Interviewer: The target is a bacterial VapC family toxin from a type II toxin-antitoxin system.

Target sequence: MEAILDTCTLIWLCCEPKNLSLKATETIDSVENSLSVSHVSIWEMALKQRSGKMVFPKPLRRWIFEQRAIWRFEWIPISLDHILRTTELPDHHNDPFDRLLIAQALKENIPIITPDVYIRQYPVETIW

Starting nanobody, numbered sequentially along the chain: QVQLVESGGGSVQAGGSLRLSCAASGVTGTIVMMGWFRQAPGKQREFVAAIILSTGRTYYADSVKGRFTITRDNAKNTMYLQMDSLKPEDTAVYYCNARVLIEEDNPEDYWGQGTQVTVSS

A model of the two together, with the target as the first chain:
Amino acid sequence: MEAILDTCTLIWLCCEPKNLSLKATETIDSVENSLSVSHVSIWEMALKQRSGKMVFPKPLRRWIFEQRAIWRFEWIPISLDHILRTTELPDHHNDPFDRLLIAQALKENIPIITPDVYIRQYPVETIW
Amino acid sequence: QVQLVESGGGSVQAGGSLRLSCAASGVTGTIVMMGWFRQAPGKQREFVAAIILSTGRTYYADSVKGRFTITRDNAKNTMYLQMDSLKPEDTAVYYCNARVLIEEDNPEDYWGQGTQVTVSS
């Protein structure tokens, strides 16, 4: 199956995997599953690095490509349709990064691996 | 031109131990992950164990958890698989794998020639 990692799940996978649920871990570790990471999550991480709110073990550019090589995830780029779909979402979640991720997941019809209970209020499948 | 050379395969009775080695040479990029896969006759190649080089974190297939241990000698670019409590179903050709990041976003997989492990009852 295909699944999108949310930003928190991606960071935990790479840095603090003990924080992942058993179900998330099993889904990520299965060779039959295809993992995807949105450019939205990379943008969010870049902003947090610039503001000093997050530190990575090496420059973000190098770190991100190494993580892609390790976990073999595919990119989901941001499209205009993804952006416009955020304006059509109900007001269950206020974080613009998460709203865009939800819009992408609904458009692509794939589940999100996430601990975020607010995302579950949307008609998107979540894994945790 | 990355080359992986496996050693340490052989025959052993059930309950015995073997230690596989994989030496990497000719590396022109960054090795991000090394691991072991195995293939029994008539079956698909299956994952056994892996180690992420930047963190040292290890991963194991359920069928080998608690019996096999993957380690790395940082000084020698060599990875080891200690195989304890071997069972006949562990009989297979064991392949070393390395995933190497040659350029910014150009990962490549390299494979060794394979080493036979045979576990008799």
């Amino acid at each position: 199956m295909e699944a999108i990692l949310d930003t928190c799940t991606l960071i935990w996978l790479c840095c603090e995997p003990k924080n992942l649920s058993l179900k998330a871990t099993e889904t990520i570790d299965s060779v039959e599953n295809s993992l995807s990471v949105s450019h939205v999550s990379i943008w969010e991480m870049a902003l947090k690095q610039r503001s000093g709110k997050m530190v990575f073990p090496k420059p973000l550019r190098r770190w991100i490509f190494e993580q892609r090589a390790i976990w073999r995830f595919e990119w989901i780029p941001i499209s205009l349709d993804h952006i416009l779909r955020t304006t059509e979402l109900p007001d269950h979640h206020n974080d613009p990064f998460d709203r865009l991720l939800i819009a992408q997941a609904l458009k692509e019809n794939i589940p999100i691996i996430t601990p975020d209970v607010y995302i579950r209020q949307y008609p998107v499948e979540t894994i945790w | 031109q990355v080359q992986l050379v496996e050693s340490g395969g052989g025959s052993v009775q059930a309950g015995g131990s073997l230690r596989l080695s994989c030496a990497a040479s000719g590396v022109t990029g960054t090795i991000v992950m090394m691991g072991w896969f195995r293939q029994a006759p008539g079956k698909q190649r299956e994952f056994v164990a892996a180690i992420i080089l930047s963190t040292g974190r290890t991963y194991y297939a359920d069928s080998v958890k608690g019996r096999f241990t993957i380690t790395r000698d940082n000084a020698k670019n060599t990875m080891y698989l200690q195989m304890d409590s071997l069972k006949p179903e562990d009989t297979a050709v064991y392949y070393c794998n390395a995933r190497v990041l040659i350029e910014e976003d150009n990962p490549e997989d390299y494979w060794g020639q394979g080493t036979q492990v045979t576990v008799s009852s």

Designer: All the structures and binding changes here are computer predictions, not measurements.

Interviewer: The first mutant changes M to K at position 33, in the binder's CDR1, where methionine just grazes the target's I70. What happens?

Designer: Predicted binding is essentially unchanged, so the starting design remains the running best. Lysine hydrogen-bonds to the backbone of I70, but burying a charge has a cost, which may offset the gain.

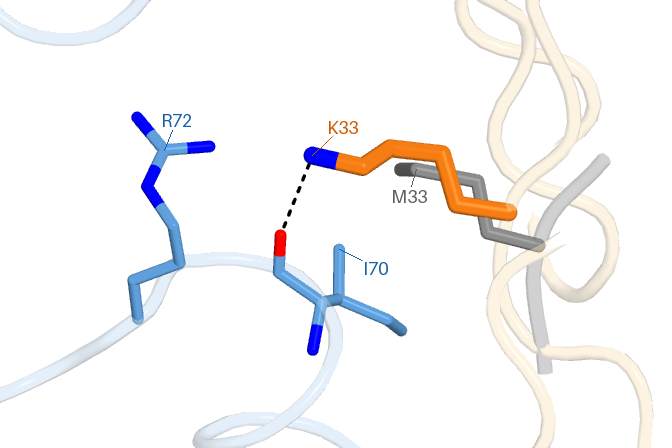
M to K at position 33 near I70 and R72, with the old side chain gray, the new one orange and target residues blue. In every panel, a dashed line is a polar contact in that particular model; the description keeps to bonds found in a majority of the models.

Interviewer: What about D to E at position 105, in CDR3? The aspartate rests against the target's F65 and forms a salt bridge with R68.

Designer: That ranks lower and is dropped. Glutamate keeps the F65 contact but loses the salt bridge. The charge is the same, so the extra length probably puts it in the wrong place.

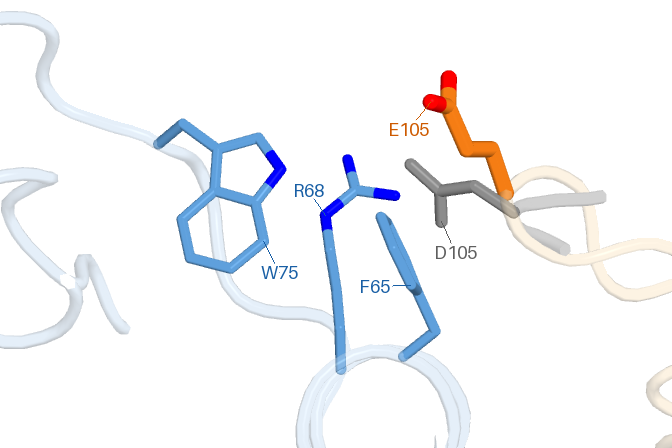
D to E at position 105, with the target's F65, R68 and W75.

Interviewer: Now take D to W at position 105, P to S at 107 and D to S at 109. In the target, D105 meets F65 and R68, P107 touches A69, and D109 pairs with R72.

Designer: Together they are predicted to diminish binding sharply, and no reliable complex emerges. Removing acidic partners of the target's arginines is a plausible cause, though the edits can't be separated.

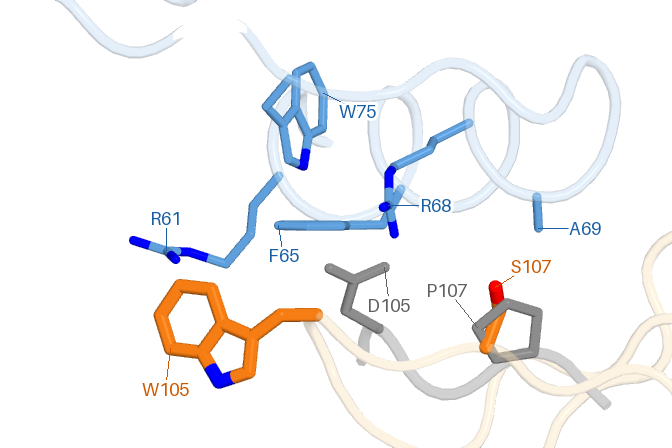
D to W at position 105 and P to S at 107, with the target's R61, F65, R68, A69 and W75.

Interviewer: And D to H at position 105 alone, replacing that partner of F65 and R68?

Designer: It ranks far lower, with the binder's placement uncertain. Histidine is bulkier and mostly neutral, so it is probably a poor substitute for an acid beside arginine.

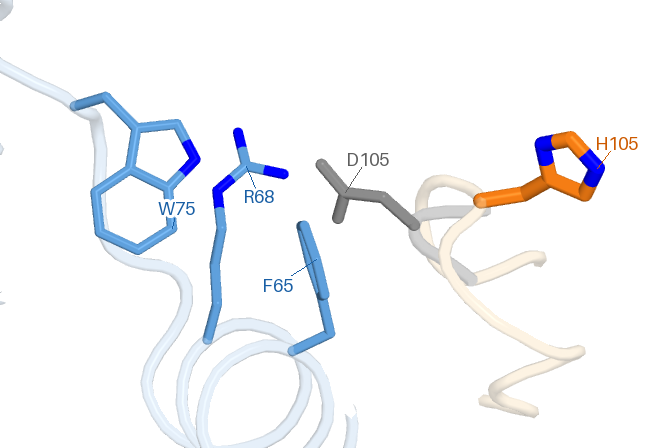
D to H at position 105, with the target's F65, R68 and W75.

Interviewer: Another mutant has R to E at position 57 in CDR2, L to E at 101 and P to E at 107. The old residues touch the target's P17, F65 and E66, and A69, respectively.

Designer: Predicted binding is greatly reduced, and the arrangement is too uncertain to read contacts from. One suspect is the glutamate at 101, which could repel the target's E66.

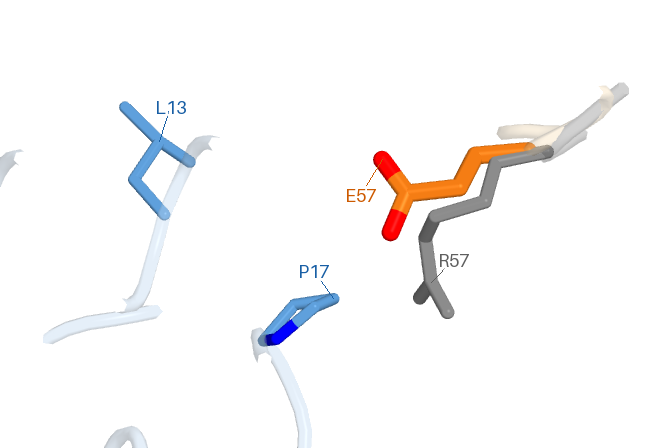
R to E at position 57, overlaid on the earlier design's pose, with the target's L13 and P17.

Interviewer: How about V to P at position 32, R to N at 57 and L to Y at 101? V32 sits against the target's E66 and I70, R57 against P17, and L101 against F65 and E66.

Designer: This mutant ranks lower and has no dependable binding geometry. Proline may distort CDR1, or tyrosine may crowd the target's helix, but neither is tested alone.

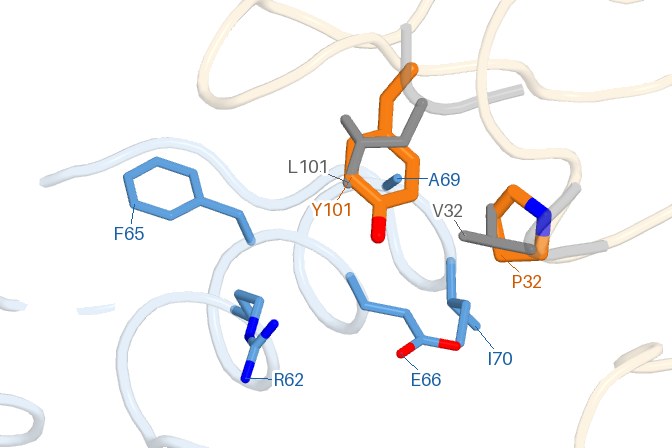
L to Y at position 101 and V to P at 32, with the target's R62, F65, E66, A69 and I70.

Interviewer: What does D to T at position 105 do, where aspartate contacts the target's F65 and R68?

Designer: It is predicted to diminish binding greatly, leaving the docking unresolved. Threonine is compact but uncharged. Taken with the glutamate and histidine results, this suggests that both charge and length matter here in the starting design.

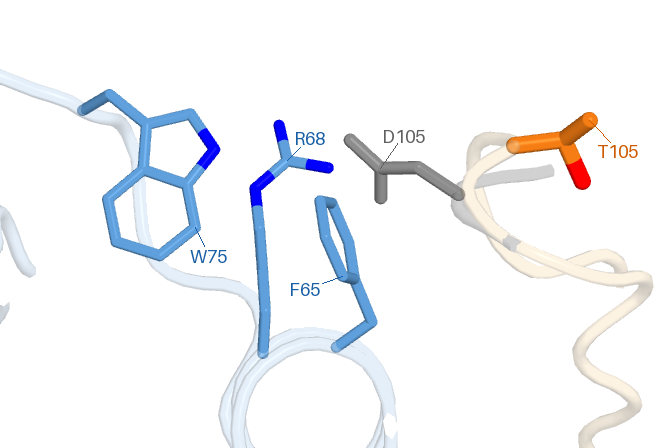
D to T at position 105, with the target's F65, R68 and W75.

Interviewer: Consider R to H at position 57, E to A at 104 and D to H at 105. R57 touches the target's P17, while E104 and D105 lie on F65 and pair with R61 and R68, respectively.

Designer: The combination ranks far lower, without a credible placement. Histidine at 105 does that by itself, so we learn little about the other edits.

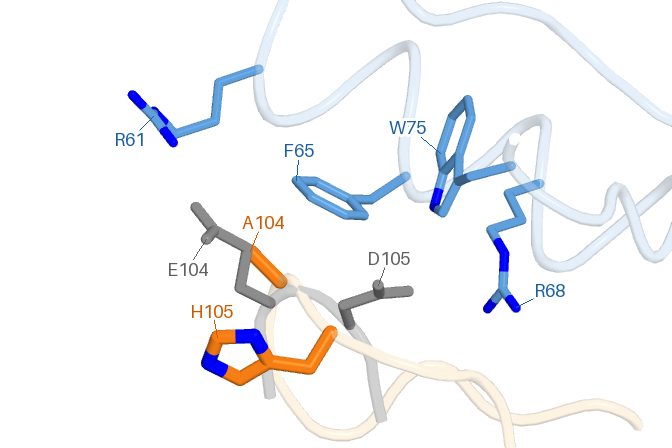
D to H at position 105 and E to A at 104, with the target's R61, F65, R68 and W75.

Interviewer: Next come T to S at position 30, I to V at 52 and P to M at 107. T30 hydrogen-bonds to the target's R62, I52 leans on I70 and W71, and P107 touches A69.

Designer: Predicted binding is reduced, so the starting design is still the running best. Serine loses the R62 bond, and valine holds only I70. Methionine touches A69 and R72, and the binder's D105 gains a hydrogen bond to the target's W75, but those gains apparently don't cover the losses.

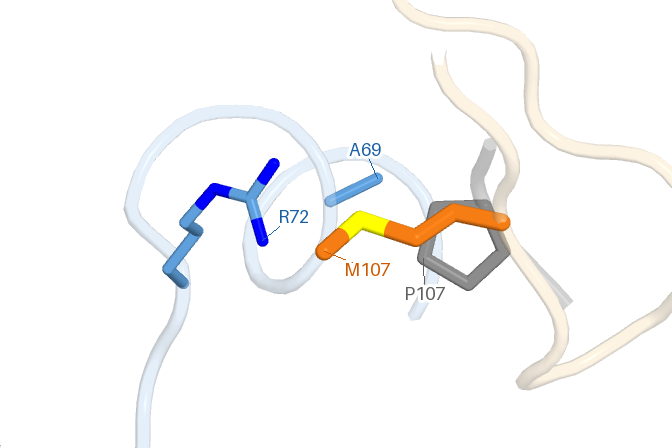
P to M at position 107, with the target's A69 and R72.

Interviewer: What about I to V at position 52, R to Y at 57 and P to D at 107? The old residues meet the target's I70 and W71, P17, and A69, respectively.

Designer: This ranks higher and becomes the running best, with all three edits carried forward. Valine keeps I70 and W71 this time. Tyrosine lies against P17 and W71 and hydrogen-bonds to D29. Aspartate retains A69 and adds a salt bridge to R72, while the binder's L101 also reaches A69. A ring suits proline and tryptophan, and an acid suits arginine, so either may help, but the credit can't be divided.

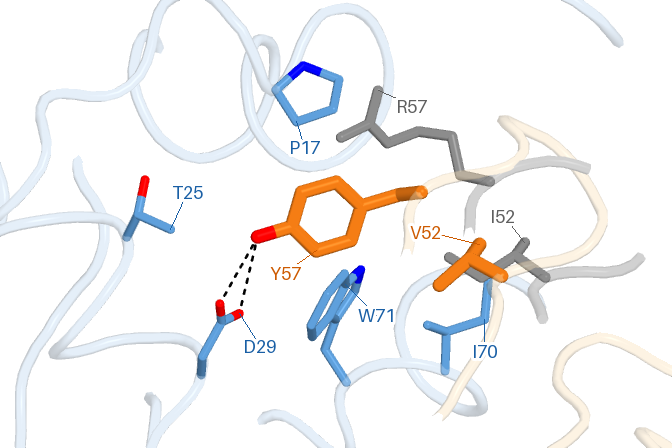
R to Y at position 57 and I to V at 52, with the target's P17, T25, D29, I70 and W71.

Interviewer: And T to A at position 58, a CDR2 residue with no lasting contact to the target?

Designer: Predicted binding is improved, making this the running best. Alanine doesn't engage the target either, though the binder's M33 now settles against I70. The effect may be indirect, since contacts at 58 don't explain it.

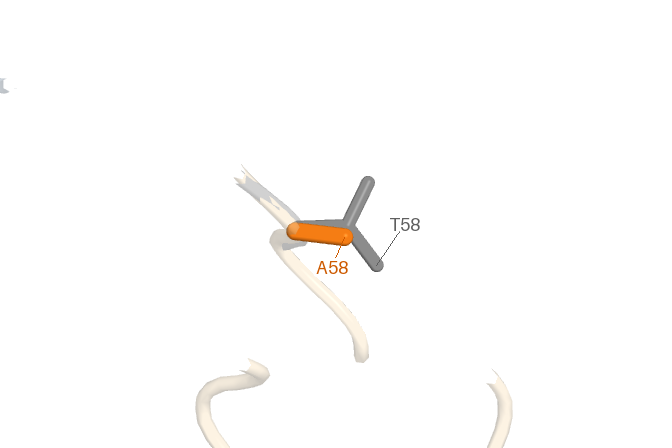
T to A at position 58, with no target residue near enough to draw.

Interviewer: Now take Y to L at position 57, Y to T at 59 and R to P at 99. Both tyrosines contact the target's D29 and W71, and Y57 also meets P17. R99 lies against R72 and hydrogen-bonds to the backbone of A69 and I70.

Designer: That ranks far lower, and no trustworthy complex forms. Losing the aromatic rings probably leaves W71 poorly covered, and proline can't donate arginine's hydrogen bonds. Either could contribute.

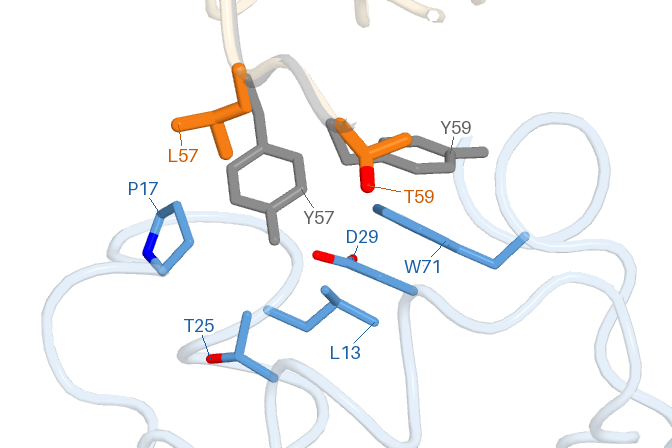
Y to L at position 57 and Y to T at 59, overlaid on the earlier design's pose, with the target's P17, D29 and W71.

Interviewer: What of T to S at position 55, Y to R at 57 and R to K at 99? T55 brushes the target's C14, Y57 meets P17, D29 and W71, and R99 bonds to the backbone beside R72.

Designer: Predicted binding is strongly reduced. Serine makes no lasting contact. Arginine touches P17 and bonds to the C14 backbone, but gives up D29 and W71. Lysine touches A69 without the backbone bonds, so keeping the charge may not be enough. Other contacts shift too, and the running best stands.

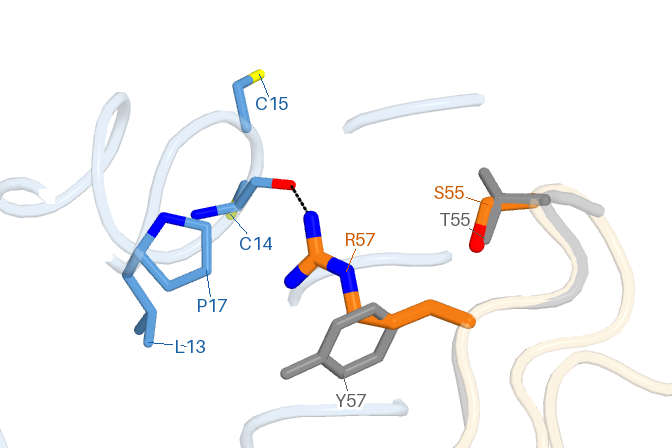
Y to R at position 57 and T to S at 55, with the old binder overlaid on the new pose beside the target's C14 and P17.

Interviewer: How does E to Y at position 108 fare? That CDR3 glutamate only skims the target's R72.

Designer: It ranks about level and isn't kept. Tyrosine has the same marginal contact, so this position probably lies too far out to matter much.

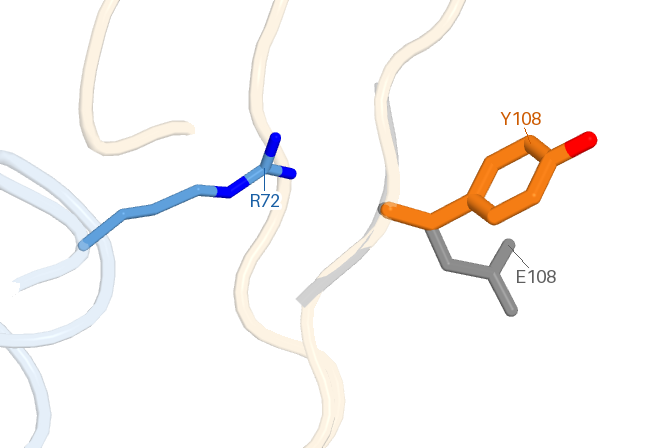
E to Y at position 108, with the target's R72.

Interviewer: Then there's S to Y at position 54, Y to N at 57 and D to F at 107. S54 has no stable target contact, Y57 meets P17, D29 and W71, and D107 touches A69 and pairs with R72.

Designer: These are predicted to diminish binding by a wide margin. Y54 hydrogen-bonds to the target's W63 and Q67, and F107 spreads over R68, A69 and R72. But the salt bridge from 107 is gone, N57 loses hold, and the binder's F47 and Y59 lose the target's V31 and D29. Those losses likely dominate.

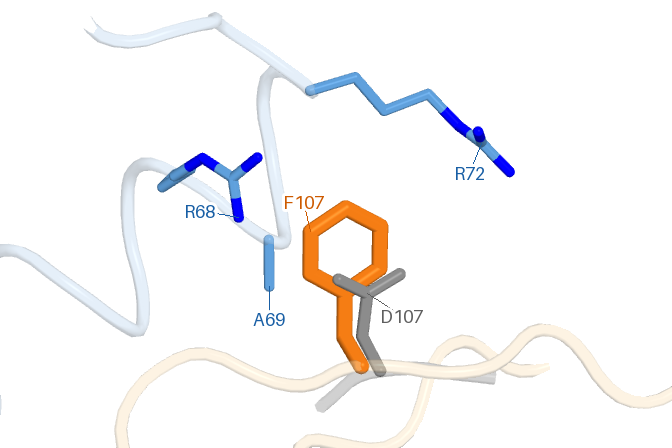
D to F at position 107, with the target's R68, A69 and R72.

Interviewer: What about M to K at position 33, L to M at 53 and S to Y at 54? M33 rests on the target's I70, and the other two have no persistent contact.

Designer: The set is predicted to boost binding and becomes the running best. Lysine stays against I70 and hydrogen-bonds to its backbone, while M53 remains uninvolved. Y54 nestles against the target's P57, K58 and W63, which suit a broad ring. That added surface is a plausible reason, since lysine alone made little difference earlier, but the tyrosine's effect isn't isolated.

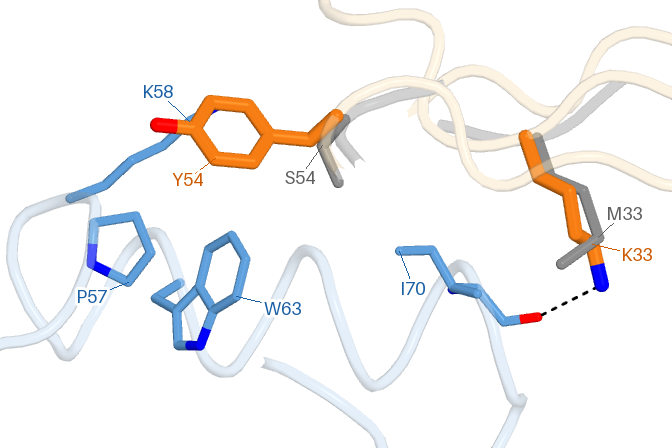
S to Y at position 54 and M to K at 33, with the target's P57, K58, W63 and I70.

Interviewer: And T to K at position 30, Y to E at 59 and R to F at 99? T30 bonds to the target's R62, Y59 contacts D29 and W71, and R99 bonds to the backbone of A69 and I70.

Designer: The mutant ranks far lower, and its position on the target is unclear. Lysine could repel R62, glutamate could repel D29, and phenylalanine's ring can't replace the backbone bonds.

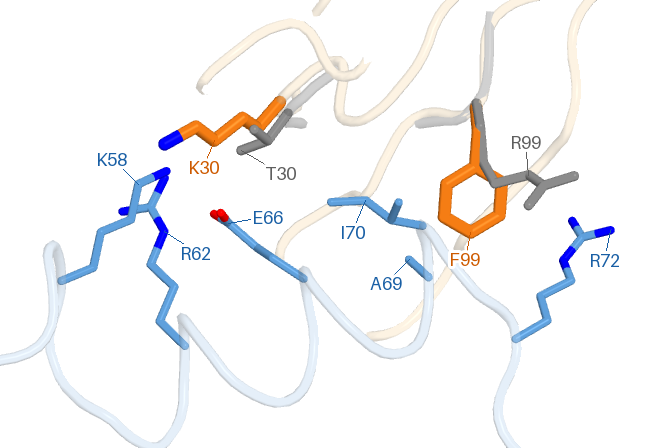
R to F at position 99 and T to K at 30, overlaid on the earlier design's pose, with the target's R62, A69, I70 and R72.

Interviewer: Which design comes out best overall?

Designer: The one carrying K33, V52, M53, Y54, Y57, A58 and D107. It ranks far higher than the start, and its predicted interface is confident.

Final sequence: QVQLVESGGGSVQAGGSLRLSCAASGVTGTIVKMGWFRQAPGKQREFVAAIVMYTGYAYYADSVKGRFTITRDNAKNTMYLQMDSLKPEDTAVYYCNARVLIEEDNDEDYWGQGTQVTVSS

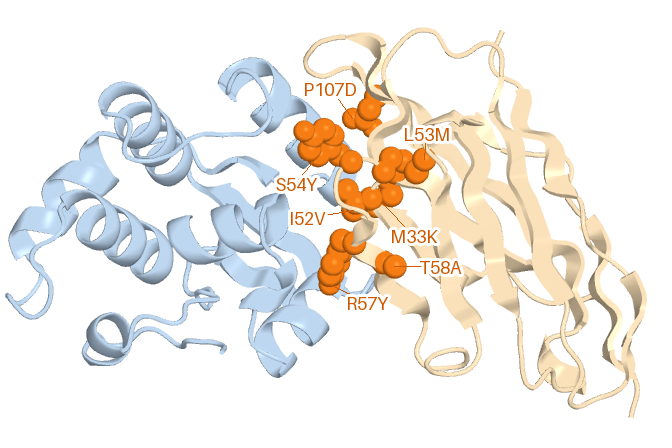
The final complex, with the target pale blue, the binder pale orange and side chains that differ from the start as orange spheres.

Interviewer: So what does this target want from a binder?

Designer: The predictions favor acids in CDR3 facing the target's arginines, with E104 at R61, and D107 and D109 at R72. They also favor aspartate at 105, although in the final design it keeps the F65 contact without the R68 salt bridge.

They favor tyrosines in CDR2, with Y57 and Y59 over the target's D29 and W71, and Y54 by P57, K58 and W63. The binder's nonpolar V32, V52 and L101 cover the helical patch around E66, A69 and I70. Hydrogen bonds come from T30 to the target's R62, and from K33 and R99 to the backbone around I70. Away from the contacts, alanine is preferred to threonine at 58.

The predictions argue against replacing D105, removing the tyrosines at 57 and 59, or exchanging R99, even though it sits near the like-charged R72. Adding like charges beside the target's R62, E66 or D29 also looks risky. Apart from position 105, those warnings rest on combined edits, so they are less certain for any single residue.